Side-chain preferences of an antibody Fv modelled against 5-hydroxyisourate hydrolase

The starting design is an antibody Fv that lays its CDR-H3 loop across the β-strands of 5-hydroxyisourate hydrolase from Pseudomonadota, with support from CDR-H1. Every structure and outcome described here reflects how a structure prediction model sees the interface, and none comes from an experiment.

Target sequence: MADTQPGSGRLTTHVLDTARGVPARDLELVLHRLEGDRRELAGEGRTNHDGRCDAPLLDGAAFRHGTYEITFFCGPYFDAQGVAPAQPKFLDDVVIRFGISEDRHYHVPLLLSPFGYSTYRGS

Starting design: VH: QVQLVQSGAEVKKPGSSVKVSCKASGGQSNNYAVSWVRQAPGQGLEYLGEVIIIYGTTNYNKKFKGRVTITADKSTSTAYMELSSLRSEDTAVYYCARRRYYRGSYILLSYYWGQGTMVTVSS VL: DVVMTQSPLSLPVTLGQPASISCRSSQSLVDSNGNNLLNWFQQRPGQSPRRLIYKAQKLESGVPDRFSGSGSGTDFTLKISRVEAEDVGVYYCMQYLQKVHTFGQGTKLEIK

Here is the predicted structure of the unmutated complex.
């Protein structure tokens, strides 16, 4: 898919539960923009039945270049699934720091299991 | 499902104190702010204050500041509300409610309530 | 403190008909990011409150889409497009712009 267009920048995510082979539903996440030593809350979301947020984390005027972190609150998700009861959990808050340097669609998904995760820049 | 479990009902005499606890039923996480709200019989909801569990930081409704003390036990992720110098007007159901607090930001997507604790003040 | 005023305080409704609840704040609830920091809660008889709407217009997960929120600044509305029997209860607005949160008086919705 060609998601690169001038003036069409947006940020999206998708969470897949790879241990169960399903989208991770009802998983909470937040987005911060990092500016020097300051961390600004820039967005928040909860995944739907497809493991996606119903709206982009950033779009329109809120879409700006910079350094960002998405924090996925995976611990409560695992608790709701009845898995990974250990405390502290091996994976609890999963933080992905990335850069936005172009006016385009950024897709930053999470492939998640109780003891491993992956991310990449998708399309 | 995450549930907030509160301590049991209490019957108290005027002039005494009561301490109500509030704990999540699942895993232990300190990334929450816990609010306390009360409801007198047949009346509306009234905010008492909050604690940010990881820091122990509190914010109080001035109406109650001299009589209410809100604390947290970080090791158990449990919040407490203590109300002193009880009066008959303090007869109410006391609810805890919680929302995520993360990296200096209140996260608006989660707002869960405990089952309520009936406190009866009678002479 | 920010004063929250609800109208009406009692709302009898025929099943299947729309319902509308007004909430007015004594101050603007708009934060520095342009969000309206207003919640709507539902409290069914004998139950704890639950959130229906946050940021004035965003639907909480698991809440039917017959509920909607609108308004900005100081004037807000909760609407139910078609009232069902399970909607009986008391509805509260709450501002959370200030650290000390304040609730409206509540609106009791009943089936007539």
């Amino acid at each position: 898919m060609a998601d690169t267009q001038p003036g069409s920048g947006r940020l999206t995510t998708h969470v897949l539960d790879t241990a169960r082979g399903v989208p991770a539903r009802d998983l909470e996440l937040v987005l911060h923009r990092l500016e020097g030593d300051r961390r600004e809350l820039a967005g928040e979301g909860r995944t739907n039945h497809d493991g996606r947020c119903d709206a982009p984390l950033l779009d329109g005027a809120a879409f700006r270049h910079g350094t960002y972190e998405i924090t996925f609150f995976c611990g409560p998700y695992f608790d709701a699934q009845g898995v990974a009861p250990a405390q502290p959990k091996f994976l609890d808050d999963v933080v992905i720091r990335f850069g936005i340097s172009e006016d385009r669609h950024y897709h930053v998904p999470l492939l998640l299991s109780p003891f491993g995760y992956s991310t990449y820049r998708g399309s | 499902q995450v549930q907030l479990v509160q301590s049991g009902a209490e019957v108290k005499k005027p002039g005494s104190s009561v301490k109500v606890s509030c704990k999540a039923s699942g895993g232990q996480s300190n990334n929450y702010a816990v609010s306390w709200v009360r409801q007198a019989p047949g009346q509306g909801l009234e905010y008492l204050g909050e604690v940010i569990i990881i820091y122990g930081t509190t914010n109080y409704n001035k109406k109650f500041k001299g009589r209410v003390t809100i604390t947290a036990d970080k090791s158990t992720s449990t919040a407490y509300m203590e109300l002193s110098s009880l009066r008959s007007e303090d007869t109410a159901v006391y609810y805890c409610a919680r929302r995520r607090y993360y990296r200096g930001s209140y996260i608006l997507l989660s707002y869960y309530w405990g089952q309520g604790t009936m406190v009866t003040v009678s002479s | 403190d920010v004063v929250m005023t609800q109208s009406p305080l009692s709302l009898p409704v025929t099943l299947g008909q729309p319902a509308s609840i007004s909430c007015r704040s004594s101050q603007s609830l708009v934060d520095s990011n342009g969000n309206n920091l207003l919640n709507w809660f539902q409290q069914r008889p004998g139950q704890s409150p639950r959130r229906l709407i946050y940021k004035a217009q965003k639907l909480e997960s698991g809440v039917p889409d017959r509920f909607s929120g609108s308004g900005s600044g100081t004037d807000f509305t909760l609407k139910i497009s078609r009232v069902e029997a399970e909607d009986v209860g008391v509805y509260y607005c709450m501002q959370y712009l200030q650290k000390v949160h304040t609730f409206g008086q509540g609106t009791k919705l009943e089936i007539k």

The prefixes H: and L: mark the heavy and light chains, each numbered sequentially, and unprefixed residues belong to the target. In CDR-H3, H:Arg100 pairs with Glu28 and rests on Phe73, H:Tyr102 covers Thr71 and Phe73, and H:Arg103 lies against Arg39 while pairing with Glu69. H:Ile107 sits on Val30 and Leu41, and H:Leu109 on Glu44 and Gly45. Hydrogen bonds join H:Ser105 to His32, the H:Leu108 backbone to Glu44, and H:Ser110 to Glu28. In CDR-H1, the H:Gly27 backbone bonds to Asp79, and H:Asn31 to Asp93. Each mutant is compared with the working design, the best variant up to that point.

1. L:N33K replaces a CDR-L1 asparagine that only grazes Glu40 and Leu41. The mutant ranks better and becomes the working design. The lysine donates a hydrogen bond to the Leu41 backbone, probably because its longer side chain spans a gap that asparagine cannot.

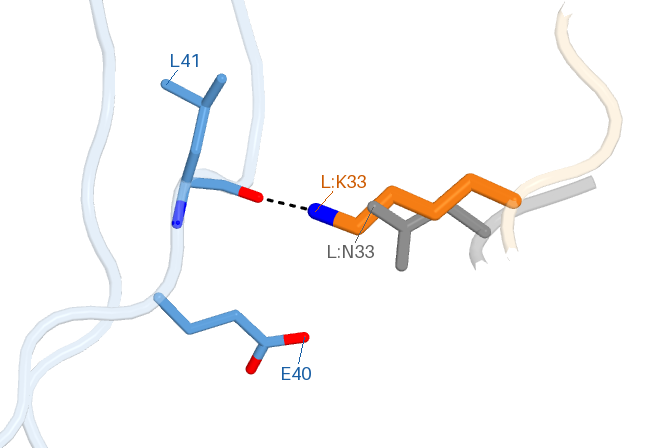
L:N33K beside Glu40 and Leu41, with the old side chain in gray, the new one in orange and target residues in blue. These views use one predicted model apiece and draw its polar contacts as dashes; the text counts only contacts that most of the models share.

2. H:S105E puts glutamate in place of a serine that now rests against Leu41. It is predicted to be harmful and is dropped. The Leu41 contact persists and H:Tyr112 gains a hydrogen bond to Arg46, but the H:Leu108 backbone loses its bond to Glu44. The larger, charged residue may shift the loop.

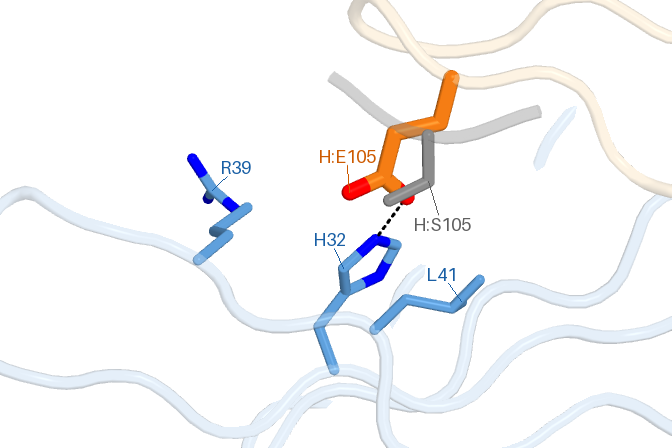
H:S105E with His32, Arg39 and Leu41.

3. H:L109F alters a leucine that lies over Glu28, Glu44 and Gly45 and bonds through its backbone to Arg46. The mutation is expected to reduce affinity, so leucine stays. Phenylalanine keeps all these contacts except Glu28, while H:Asn31 loses its bond to Asp93. A flat ring seems to fit this surface less well than a branched chain.

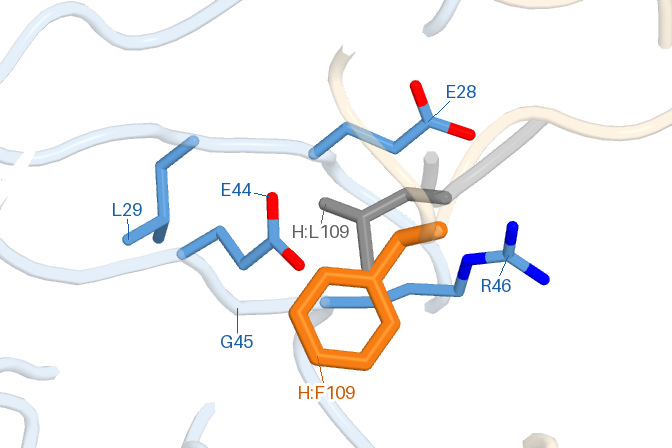
H:L109F with Glu28, Glu44, Gly45 and Arg46.

4. H:N31E/L:Y96L changes the asparagine bonded to Asp93 and a CDR-L3 tyrosine with no lasting target contact. The pair is predicted to be helpful, and both mutations are carried forward. H:Glu31 places a negative charge near Asp93, normally unfavorable, and L:Leu96 also lacks a stable contact. The contacts do not explain the gain, and neither mutation can be credited alone.

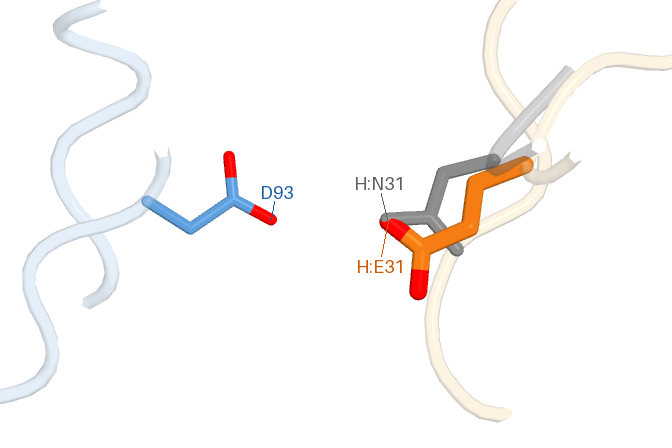
H:N31E beside Asp93.

5. H:R100Q/H:Y112H replaces the arginine resting on Phe73 and a CDR-H3 tyrosine that brushes Glu28. This mutant ranks far worse and is set aside. It cannot be placed reliably on the target. Losing arginine's broad contact with the aromatic ring is a plausible cause, although the histidine may contribute.

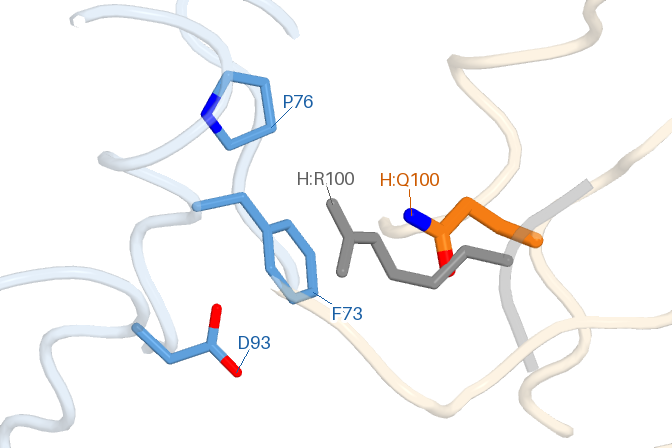
H:R100Q overlaid on the earlier design's pose, near Phe73, Pro76 and Asp93.

6. H:Y102T/H:L109W changes the leucine over Glu28, Glu44 and Gly45, along with a tyrosine that now covers Val30, His32, Thr71 and Phe73 and hydrogen-bonds to Thr71. The result is expected to be a much weaker binder and is not kept. No dependable binding mode emerges. Threonine is probably too small for its patch and tryptophan too bulky for its own, but the effects cannot be separated.

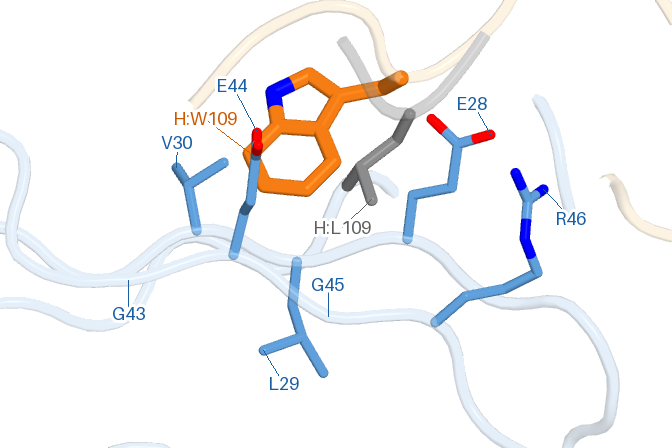
H:L109W overlaid on the earlier design's pose, near Glu28, Glu44, Gly45 and Arg46.

7. H:R100Y/L:Y54W exchanges the arginine on Phe73 and a framework tyrosine that makes no consistent target contact. Predicted to be very harmful, the pair is discarded. The Fv's placement becomes uncertain. An aromatic ring may be a poor substitute for the flexible, charged arginine, or the tryptophan may disturb nearby loops.

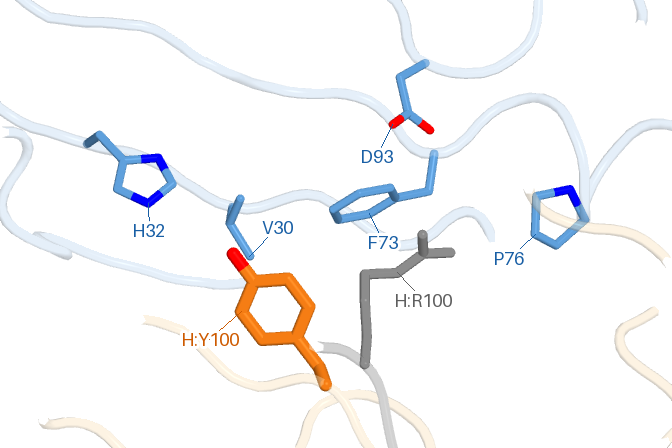
H:R100Y with Phe73, Pro76 and Asp93.

8. H:L108N replaces a CDR-H3 leucine whose contact is a backbone hydrogen bond to Glu44. The mutation is expected to enhance affinity and joins the working design. Asparagine only skims Glu44, and L:Lys33 loses a salt bridge it had formed with Glu40, so the contacts do not account for the improvement. A polar side chain may simply suit this part of the loop.

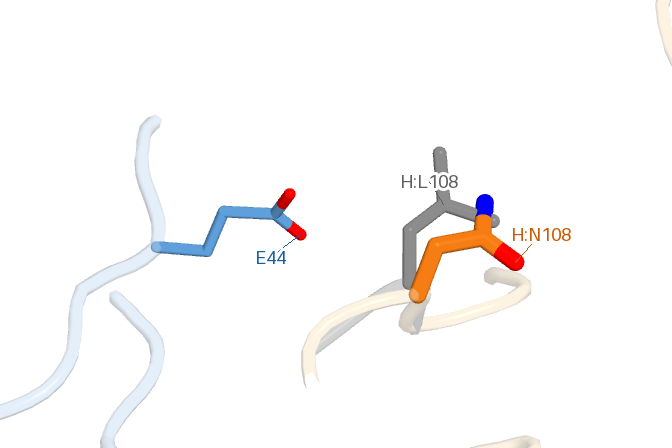
H:L108N beside Glu44.

9. H:R103N/H:L109R removes the arginine that lies on Arg39 and pairs with Glu69, together with the leucine over Glu28, Glu44 and Gly45. The mutant ranks far worse, and the working design stands. With no trustworthy pose, the cause is uncertain, but the H:Leu109 site may need nonpolar packing despite its acidic residues.

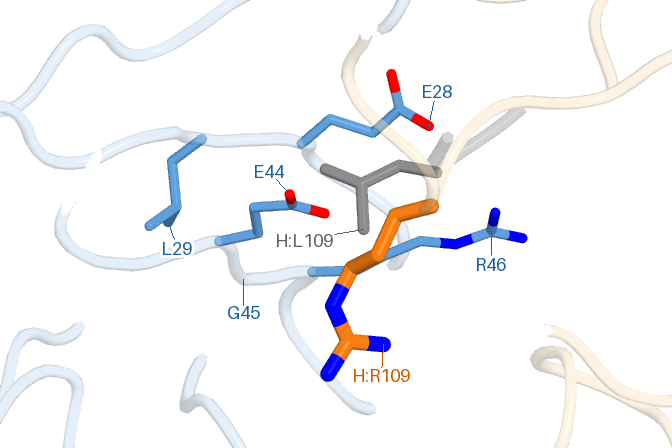
H:L109R with Glu28, Glu44, Gly45 and Arg46.

10. H:R103H changes only the arginine that meets Arg39 and Glu69. It is predicted to be harmless but offers no gain and is not adopted. Histidine still lies against Arg39, and losing the salt bridge may be offset by relief from charge repulsion. This tolerance hints that H:L109R drives the previous loss, although asparagine need not behave like histidine.

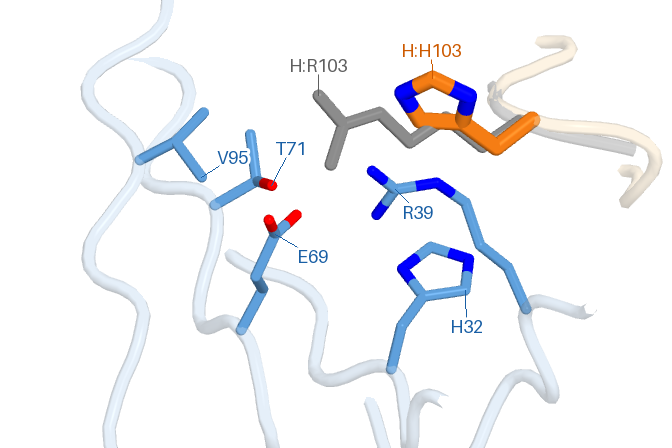
H:R103H with His32, Arg39 and Glu69.

11. H:R100M/L:K55R alters the arginine on Phe73 and a CDR-L2 lysine that forms a salt bridge with Glu44. Affinity is expected to fall sharply, and neither mutation is retained. The model finds no convincing arrangement for the complex. Since L:K55R preserves the charge, suspicion again falls on losing H:Arg100, though that change is not isolated.

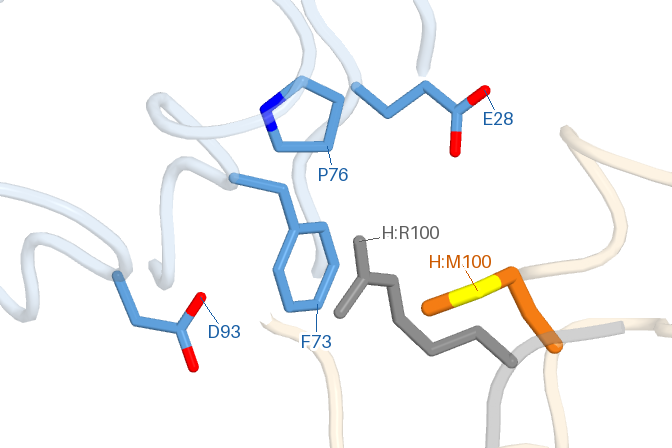
H:R100M overlaid on the earlier design's pose, near Glu28, Phe73 and Asp93.

12. L:S61N replaces a CDR-L2 serine that hydrogen-bonds to Asp26 and leans on Arg46. The mutant ranks about the same, so serine remains. Asparagine preserves both contacts, and H:Ser110 gains a hydrogen bond to Arg46. Either small polar residue appears adequate.

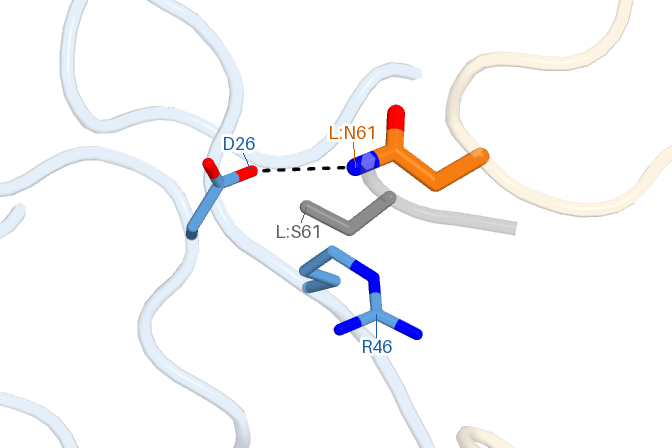
L:S61N with Asp26 and Arg46.

13. H:E31K/H:Y102M reverses the charge beside Asp93 and replaces the tyrosine spanning Val30, His32, Thr71 and Phe73. The combination is predicted to be very harmful and is rejected. H:Lys31 forms a salt bridge with Asp93, the H:Asn108 backbone bonds to Glu44, and L:Lys33 trades its Leu41 bond for packing and a salt bridge with Glu40. Methionine, however, reaches only Thr71 and Phe73 and lacks the hydrogen bond, a loss that probably outweighs the new polar contacts.

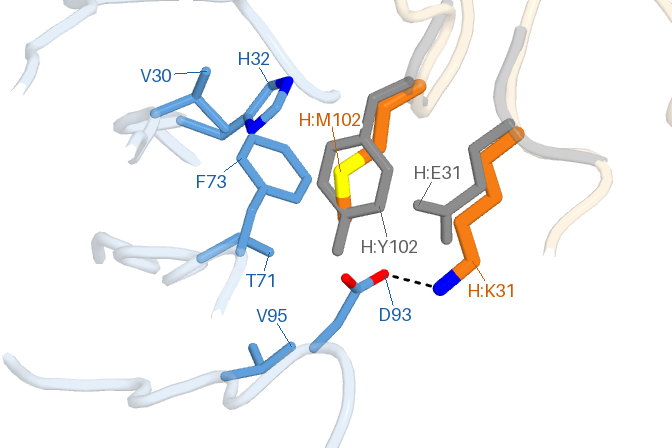
H:E31K/H:Y102M with Val30, His32, Thr71, Phe73 and Asp93.

14. H:Y102E changes the same tyrosine on its own. This mutant is expected to be a far weaker binder and is not kept. It has no well-defined pose, probably because a carboxylate cannot replace the ring's packing and is costly to bury against Val30 and Phe73.

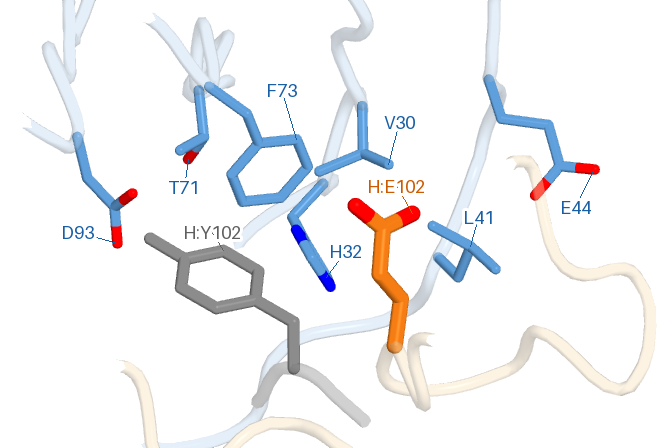
H:Y102E overlaid on the earlier design's pose, near Val30, His32, Thr71 and Phe73.

The best design overall is mutant 8, which carries H:N31E/H:L108N/L:N33K/L:Y96L. It ranks far better than the start, and its interface is predicted with moderate confidence.

Final design: VH: QVQLVQSGAEVKKPGSSVKVSCKASGGQSNEYAVSWVRQAPGQGLEYLGEVIIIYGTTNYNKKFKGRVTITADKSTSTAYMELSSLRSEDTAVYYCARRRYYRGSYINLSYYWGQGTMVTVSS VL: DVVMTQSPLSLPVTLGQPASISCRSSQSLVDSKGNNLLNWFQQRPGQSPRRLIYKAQKLESGVPDRFSGSGSGTDFTLKISRVEAEDVGVYYCMQLLQKVHTFGQGTKLEIK

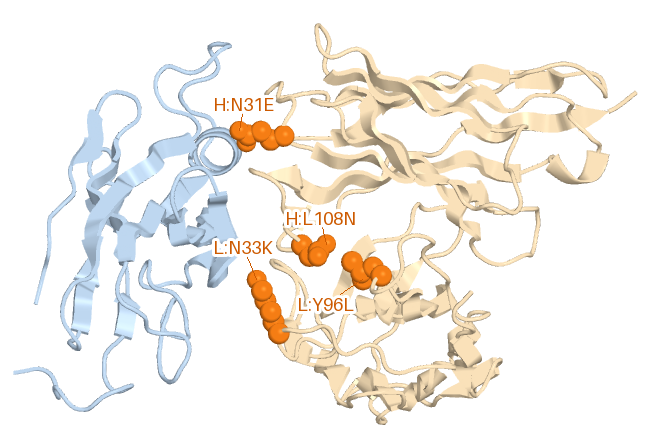
The final complex, with the target in pale blue, the binder in pale orange and side chains that differ from the start as orange spheres.

The predictions favor a binder that covers the target's strands with CDR-H3. The clearest preferences are for the ring and hydroxyl of H:Tyr102 over Val30, His32, Thr71 and Phe73, and the branched aliphatic H:Leu109 over Glu28, Glu44 and Gly45. H:Arg100 on Phe73 also appears important, though only double mutants support this. H:Ile107 and H:Ser110 supply further contacts but are untested.

Around this core, the predictions favor the long hydrogen-bond donor L:Lys33 at the Leu41 backbone and the polar H:Asn108, while L:Lys55 and L:Glu60 pair with Glu44 and Arg46, respectively. Histidine can stand in for H:Arg103, and asparagine for L:Ser61. The changes to avoid are glutamate at H:Ser105, bulkier residues at H:Leu109 and loss of the H:Tyr102 ring, even when new salt bridges form elsewhere.